Shaping a nanobody to an Imm50 family immunity protein

A surface that mixes charged side chains, hydrophobic groups and exposed backbone poses a chemical problem: a binder must cover the nonpolar parts while replacing the water it strips from the polar ones. Here that surface belongs to an Imm50 family immunity protein from Rhodococcus, and the binder is a 125-residue nanobody. All structures and changes in binding are computed predictions, unconfirmed by measurement.

Target sequence: MSWMDVLLDNRALRAVFGEVDPSLDDVDIHEVRLERDGGSLFLRLDLAEFPAVPPKKWVAQEANTVQIELELSSIHSLSIEGWGTERGARLGIQRNSNGLIELTCLNVPTITATGEWLSLRMMRAHKSLAR

Starting nanobody: QVQLQESGGGLVQAGGSLRLSCAASGHTGSILAMGWFRQAPGKEREFVGAISWSGGSASYADSVKDRFTISRDNAKNTVYLEMNNLKPEDTAVYYCAALIVEDEDDGPFVSAMYWGQGTQVTVSS

Co-folded model of the target and the binder:
Amino acid sequence: MSWMDVLLDNRALRAVFGEVDPSLDDVDIHEVRLERDGGSLFLRLDLAEFPAVPPKKWVAQEANTVQIELELSSIHSLSIEGWGTERGARLGIQRNSNGLIELTCLNVPTITATGEWLSLRMMRAHKSLAR
Amino acid sequence: QVQLQESGGGLVQAGGSLRLSCAASGHTGSILAMGWFRQAPGKEREFVGAISWSGGSASYADSVKDRFTISRDNAKNTVYLEMNNLKPEDTAVYYCAALIVEDEDDGPFVSAMYWGQGTQVTVSS
Repeated sequence: MSWMDVLLDNRALRAVFGEVDPSLDDVDIHEVRLERDGGSLFLRLDLAEFPAVPPKKWVAQEANTVQIELELSSIHSLSIEGWGTERGARLGIQRNSNGLIELTCLNVPTITATGEWLSLRMMRAHKSLAR
Repeated sequence: QVQLQESGGGLVQAGGSLRLSCAASGHTGSILAMGWFRQAPGKEREFVGAISWSGGSASYADSVKDRFTISRDNAKNTVYLEMNNLKPEDTAVYYCAALIVEDEDDGPFVSAMYWGQGTQVTVSS
């Protein structure tokens, strides 16, 4: 079962990545944001993988990195530990036996969160010099 | 300008039923999903349920599972909430929410969440 099946709608990611699910095992988390209204956790991150057949605009921009923003809404529980400049987080997203979405990050930061609604809020490409 | 218009709220006795509707208009991008949230007095807004627009699969909060049903009419850009066996604990302002693509000439994908103004549901004992 793919983490992308947990999204309310995954068509934008499918349009870019096709049948390949981008890995969450080595993502770079740039922002963790909490909004009290709506009880939401936002993660803005760079994916480790770039699509094999990228959109023409991304090629024209010389992009090599896909950045997404995910929103986990109606948070029931949240723990965040550690924040720093380390790169390469292992992010896990799955629906648990209670029907809640469980989001975990095993590296720095260490994140454990549960919520009810997961959505893709932004997807764009950019050129990362770390590549 | 995107607008979400809720209707169908009101006063009902415990054990009763209500049907809420929410129509989306003024959007230029595709609707990705629509759903319902609620906010009781003195409490934070909480998720009730949502439905994927293309696939039609729905998910629900545990507190309303088996009592509430979400459906959509893609042609009318409308989501519905059928509420059965209502309890006083269901008393709240019910908000419609929609996740809609915000296309830009140069951007590959951006979506935004839109909210209705809410409709009051009151369940008397």

Numbering runs sequentially along each chain rather than by an antibody scheme. Substitutions are always in the binder, and each design is compared with the reference, the best design so far. At the outset, the binder's framework and CDR2 lie against the target's Trp117, CDR1 meets its Leu8 and Asp9, and CDR3 pairs with the strand carrying its Arg121 and Met123.

The first design makes Pro108Val in CDR3, where the proline rests against the target's Arg124. The modeled complex suggests much tighter binding, and this becomes the reference. Valine only grazes the target's Met123, but the pose shifts: the binder's Arg45 and Asp105 gain salt bridges to the target's Asp37 and Lys57, respectively, while a little packing is lost elsewhere. Removing the proline ring may let the loop, and the whole nanobody, settle differently.

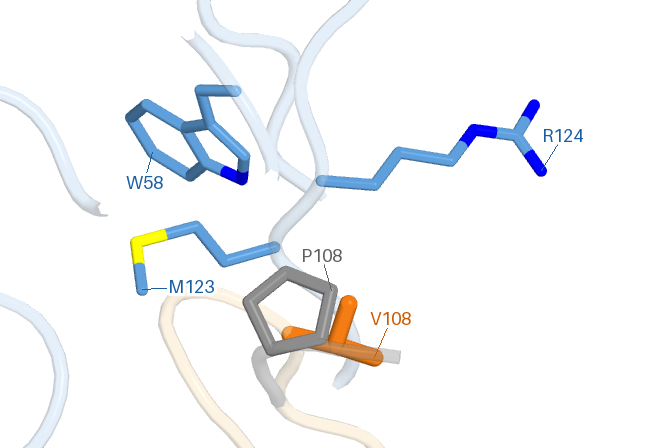
Pro108Val beside the target's Trp58, Met123 and Arg124, with the old side chain gray, the new one orange and target residues blue. Each close-up shows one of several predicted models, with close polar atoms joined by dashes; the text goes by what most predictions agree on, which may be fewer bonds.

Leu32Trp in CDR1 is combined with Leu99Ser in CDR3. The leucines lie against the target's Asp9 and Arg121, respectively. The predicted interface is far worse than that of the reference, and no reliable pose emerges. Crowding by tryptophan or loss of nonpolar surface at position 99 could be responsible.

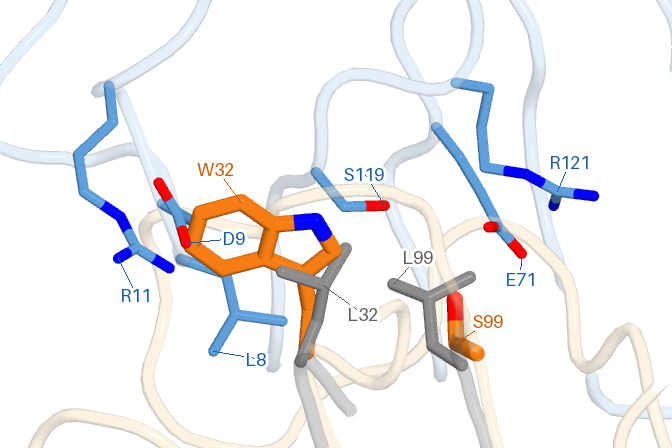
Leu32Trp and Leu99Ser overlaid on the reference pose, near the target's Leu8, Asp9 and Arg121.

In CDR2, Ala50Phe replaces a methyl group that contacts the target's Trp117. With this substitution, predicted binding improves, and it is kept. Phenylalanine meets the same tryptophan, probably covering more of its broad ring, and the binder's Arg45 gains a backbone hydrogen bond with the target's Gly38.

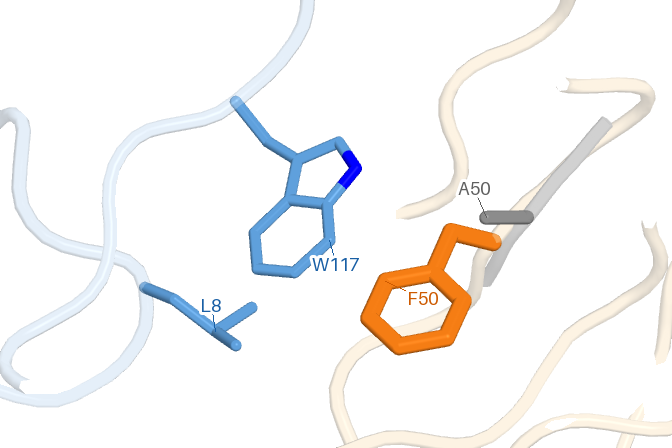
Ala50Phe with the target's Leu8 and Trp117.

Asp106Trp and Ala112Trp both fall in CDR3. The aspartate touches the target's Pro55 and Lys57 and hydrogen bonds to the lysine's backbone, while the alanine brushes the target's Arg121. The result is expected to be a far looser binder, and its position on the target is uncertain. The loop may lack room for one or both rings, or may depend on the lost hydrogen bond.

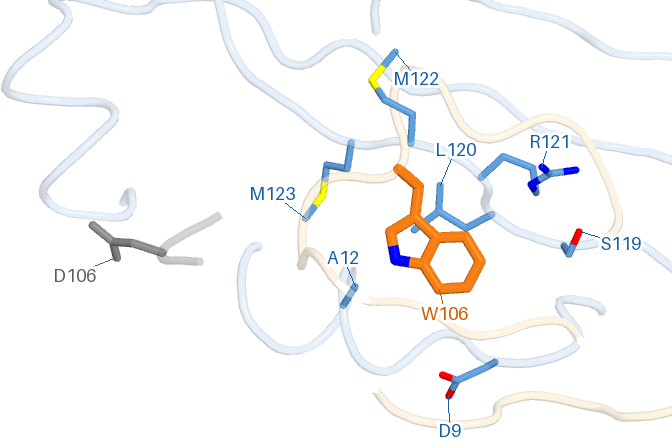
Asp106Trp overlaid on the reference pose, with target residues including Ala12, Arg121 and Met123.

The next design pairs Ser52Arg in CDR2 with Gly107Ser in CDR3. Ser52 lightly touches the target's Leu8, and Gly107 skims its Val16, Pro55, Trp58, Met123 and Arg124. The model suggests looser binding. Arg52 hydrogen bonds to the target backbone at Asp5, Leu7 and Leu8, and Ser107 contacts the target's Lys57 and Trp58. However, Arg52 approaches the target's like-charged Arg95, and the binder's Arg45 loses its salt bridge. These costs may outweigh the new bonds.

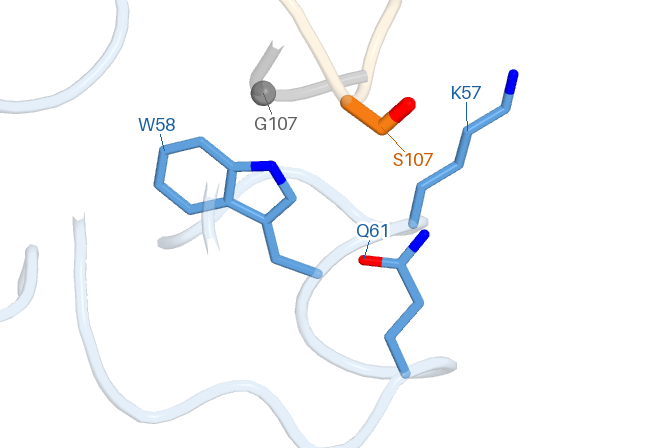
Gly107Ser with the target's Lys57, Trp58 and Gln61, the earlier binder overlaid on the new pose.

Ala112Glu puts a negative charge where alanine just reaches the target's Arg121. The predicted interface is about equal to that of the reference, so alanine stays. Glutamate forms a salt bridge with that arginine, while the binder's Asp106 loses contact with the target's Pro55. An ion pair may do little more than repay the cost of shedding water.

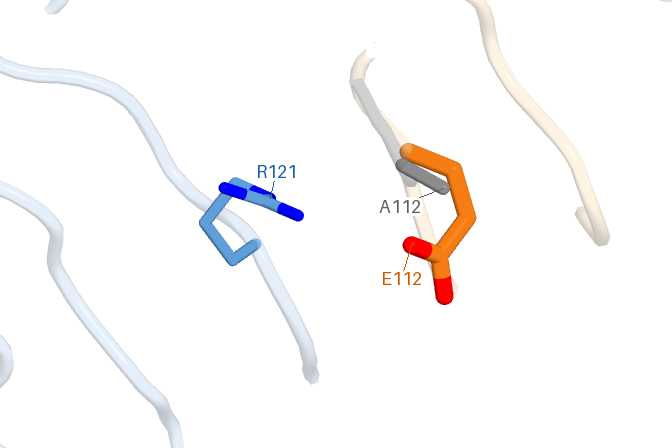
Ala112Glu with the target's Arg121.

Ser57Arg in CDR2 accompanies Met113Arg in CDR3. The serine has no persistent partner, and the methionine only grazes the target's Trp117 and Arg121. When both are introduced, computed binding improves, and both are carried forward. Arg113 makes a salt bridge with the target's Glu71 and a hydrogen bond to its Ser73, a good chemical match, whereas the binder's Arg57 sits near the target's positive Arg95. The contacts point toward Arg113, but this design cannot apportion the credit.

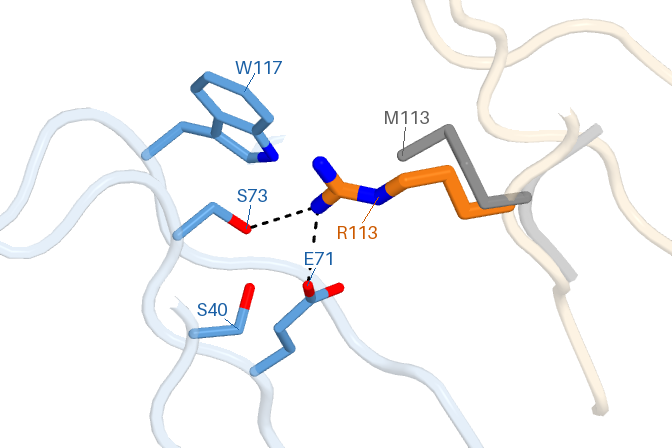
Met113Arg with the target's Ser40, Glu71, Ser73 and Trp117.

Gly107Tyr and Phe109Met alter neighboring parts of CDR3. The glycine lies near the target's Trp58, and the phenylalanine packs against its Ala12, Leu120 and Met123. This design is predicted to bind far more loosely. Tyrosine contacts Trp58, and methionine keeps the backbone bond to Met123 but shifts its packing from that residue to Arg121. The binder's Asp106 loses its hydrogen bond, and other contacts lapse. Tyrosine may displace the loop, or methionine may fill the hydrophobic patch less well.

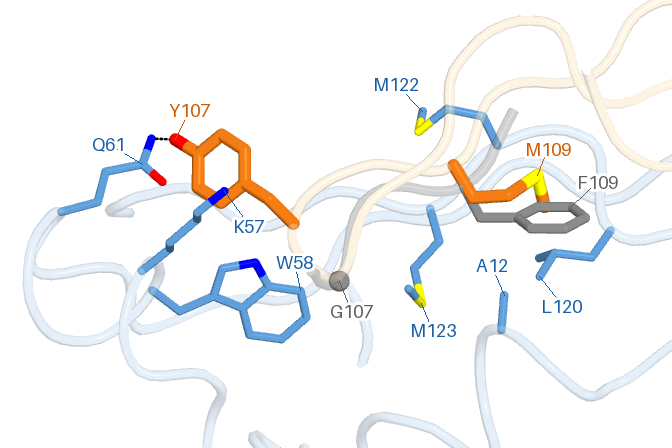
Gly107Tyr and Phe109Met with target residues including Ala12, Trp58, Leu120 and Met123.

Ala33Phe enlarges a CDR1 residue that sits against the target's Leu8. The modeled complex suggests much looser binding. Phenylalanine still touches Leu8 and gains no other partner. The contacts do not explain the loss, although the position may suit only alanine's compact shape.

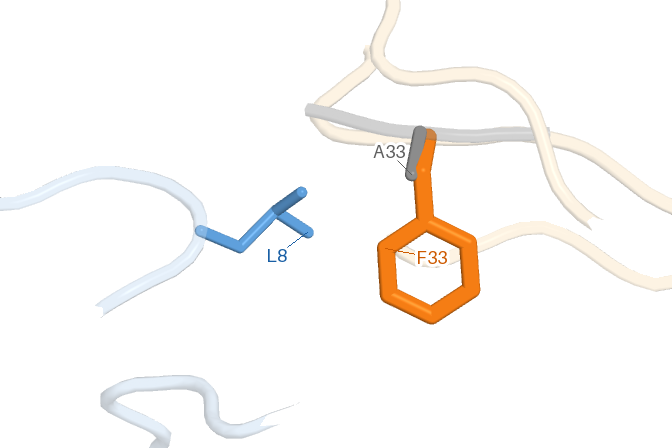
Ala33Phe with the target's Leu8.

Arg113Tyr replaces the side chain bonded to the target's Glu71 and Ser73. The predicted interface is worse than that of the reference. Tyrosine hydrogen bonds to both and to the target's Trp117, and adds packing, but it cannot form the salt bridge. Some binder contacts elsewhere also disappear. Charge appears to matter more here than extra touching surface.

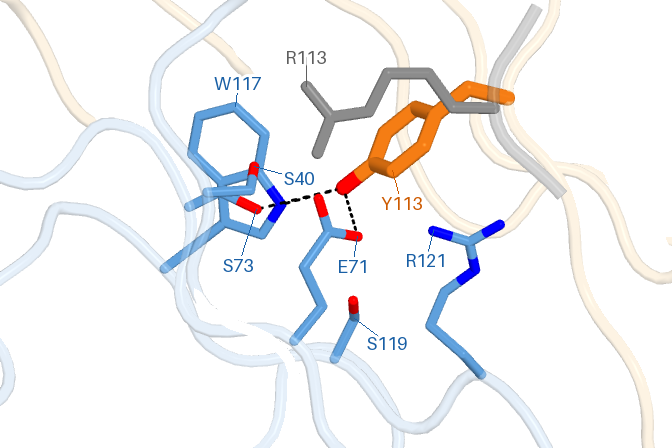
Arg113Tyr with target residues including Glu71, Ser73, Trp117 and Arg121.

Leu32Phe in CDR1 is paired with Asp105Tyr in CDR3. The leucine rests on the target's Asp9, and the aspartate by now only brushes its Lys57. With these substitutions, predicted binding weakens greatly. Each ring keeps its predecessor's contact, while packing on the target's Arg121 passes from the binder's Leu99 to its Phe109. These small changes leave the drop unexplained, though losing a negative charge near the lysine could contribute.

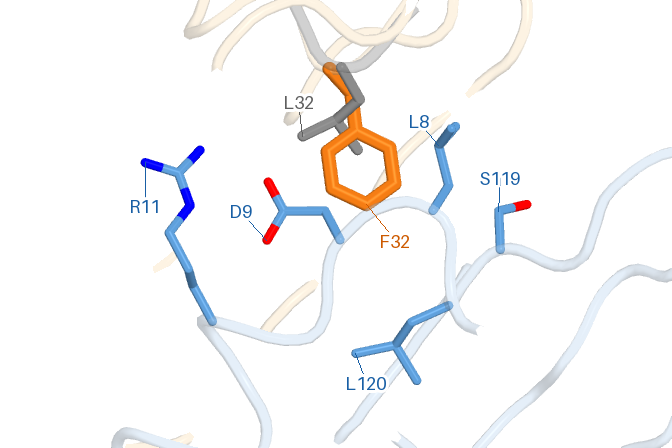
Leu32Phe with target residues including Leu8, Asp9 and Arg11.

Ser111Trp changes a CDR3 residue that hydrogen bonds to the backbone of the target's Leu120 and, through its own backbone, to Arg121. The resulting nanobody is expected to bind far more loosely, and no dependable pose is found. Tryptophan removes the small hydroxyl and probably keeps the two backbones apart.

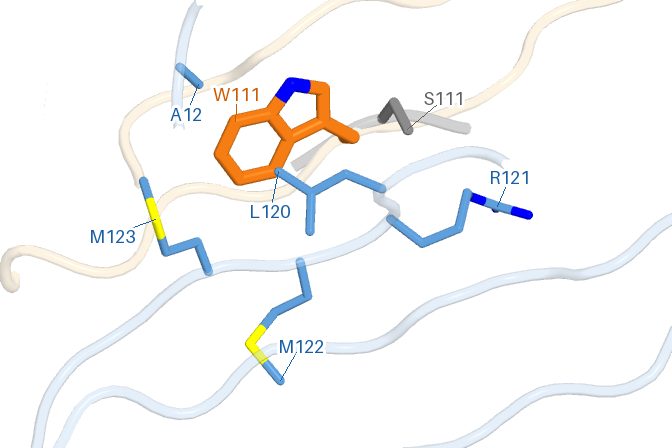
Ser111Trp with the target's Ala12, Leu120, Arg121, Met122 and Met123.

Ala33Pro returns to the alanine beside the target's Leu8. The model suggests much looser binding and cannot place the nanobody with confidence. Proline restricts the backbone and removes its amide hydrogen. Together with the phenylalanine result, this suggests little tolerance for changes in either bulk or backbone geometry.

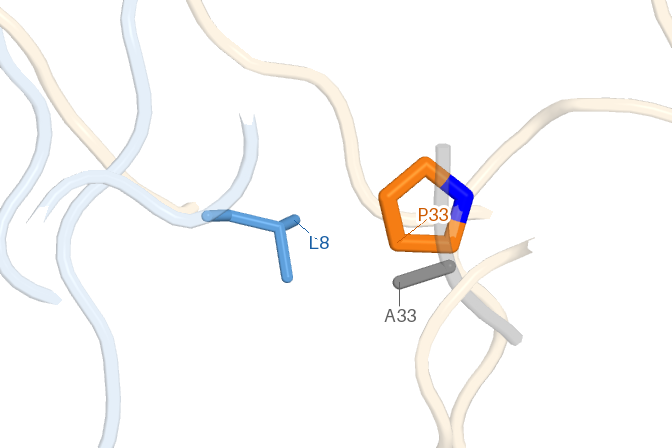
Ala33Pro overlaid on the reference pose, beside the target's Leu8.

Arg57Phe removes the binder's positive charge near the target's Arg95. The predicted interface is worse than that of the reference. Phenylalanine finds no lasting partner. Relieving an apparent repulsion might be expected to help, and the contacts do not explain why arginine is preferred.

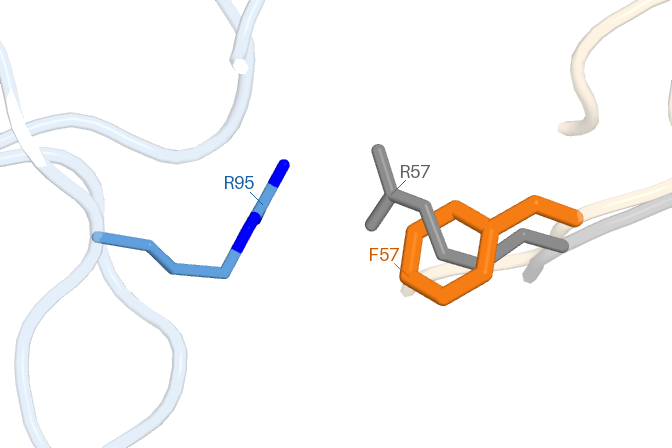
Arg57Phe with the target's Arg95.

Gly107Thr alone changes the glycine that skims the target's Trp58 and nearby residues. When it is introduced, predicted binding weakens. Threonine packs against the target's Lys57 and Trp58 and makes a backbone hydrogen bond to the latter, but the binder's Asp106 loses its bond to the Lys57 backbone. This isolated substitution suggests that the loop needs glycine's small size or flexibility, consistent with the paired serine and tyrosine designs.

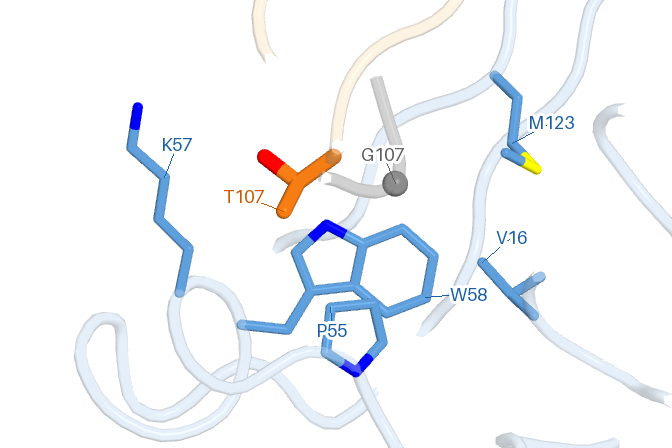
Gly107Thr with the target's Val16, Pro55, Lys57, Trp58 and Met123.

The best design overall carries Ala50Phe, Ser57Arg, Pro108Val and Met113Arg. It is predicted to bind far better than the starting nanobody, with a confidently modeled interface.

Final nanobody: QVQLQESGGGLVQAGGSLRLSCAASGHTGSILAMGWFRQAPGKEREFVGFISWSGGRASYADSVKDRFTISRDNAKNTVYLEMNNLKPEDTAVYYCAALIVEDEDDGVFVSARYWGQGTQVTVSS

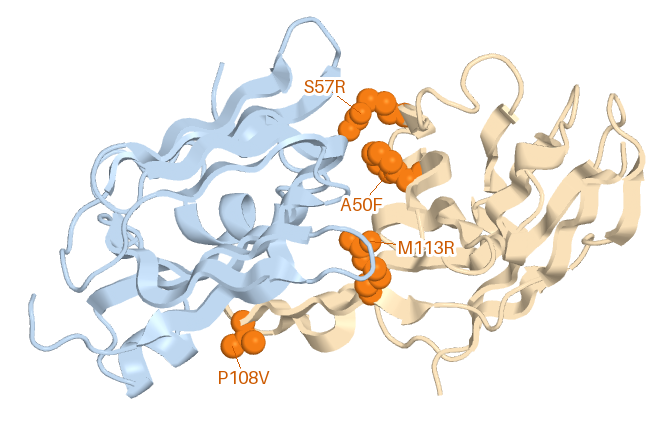
The final complex, with the target pale blue, the binder pale orange and side chains that differ from the start as orange spheres.

The predictions favor a binder whose CDR3 lies close along the target strand from Leu120 to Met123, with a small hydrogen-bonding serine at binder position 111 and phenylalanine at 109 against the target's Ala12, Leu120 and Met123. They favor glycine at binder position 107 and valine over proline at 108, with Asp106 reaching the target's Lys57. The target's Trp117 suits aromatic cover from binder positions 37, 47 and 50, and its Glu71 suits a positive charge at 113. The binder's Glu44 and Arg45 complement the target's Arg36 and Asp37, and arginine is preferred to phenylalanine at binder position 57 for reasons that remain unclear.

The predictions disfavor bulk or proline at binder position 33, tryptophan at 111 and a side chain at 107. Aromatic residues at 32, 105, 106 and 112 are suspect, though tested only in pairs. On this target, added contacts appear worthwhile only when the existing charge pairs and close backbone fit survive them.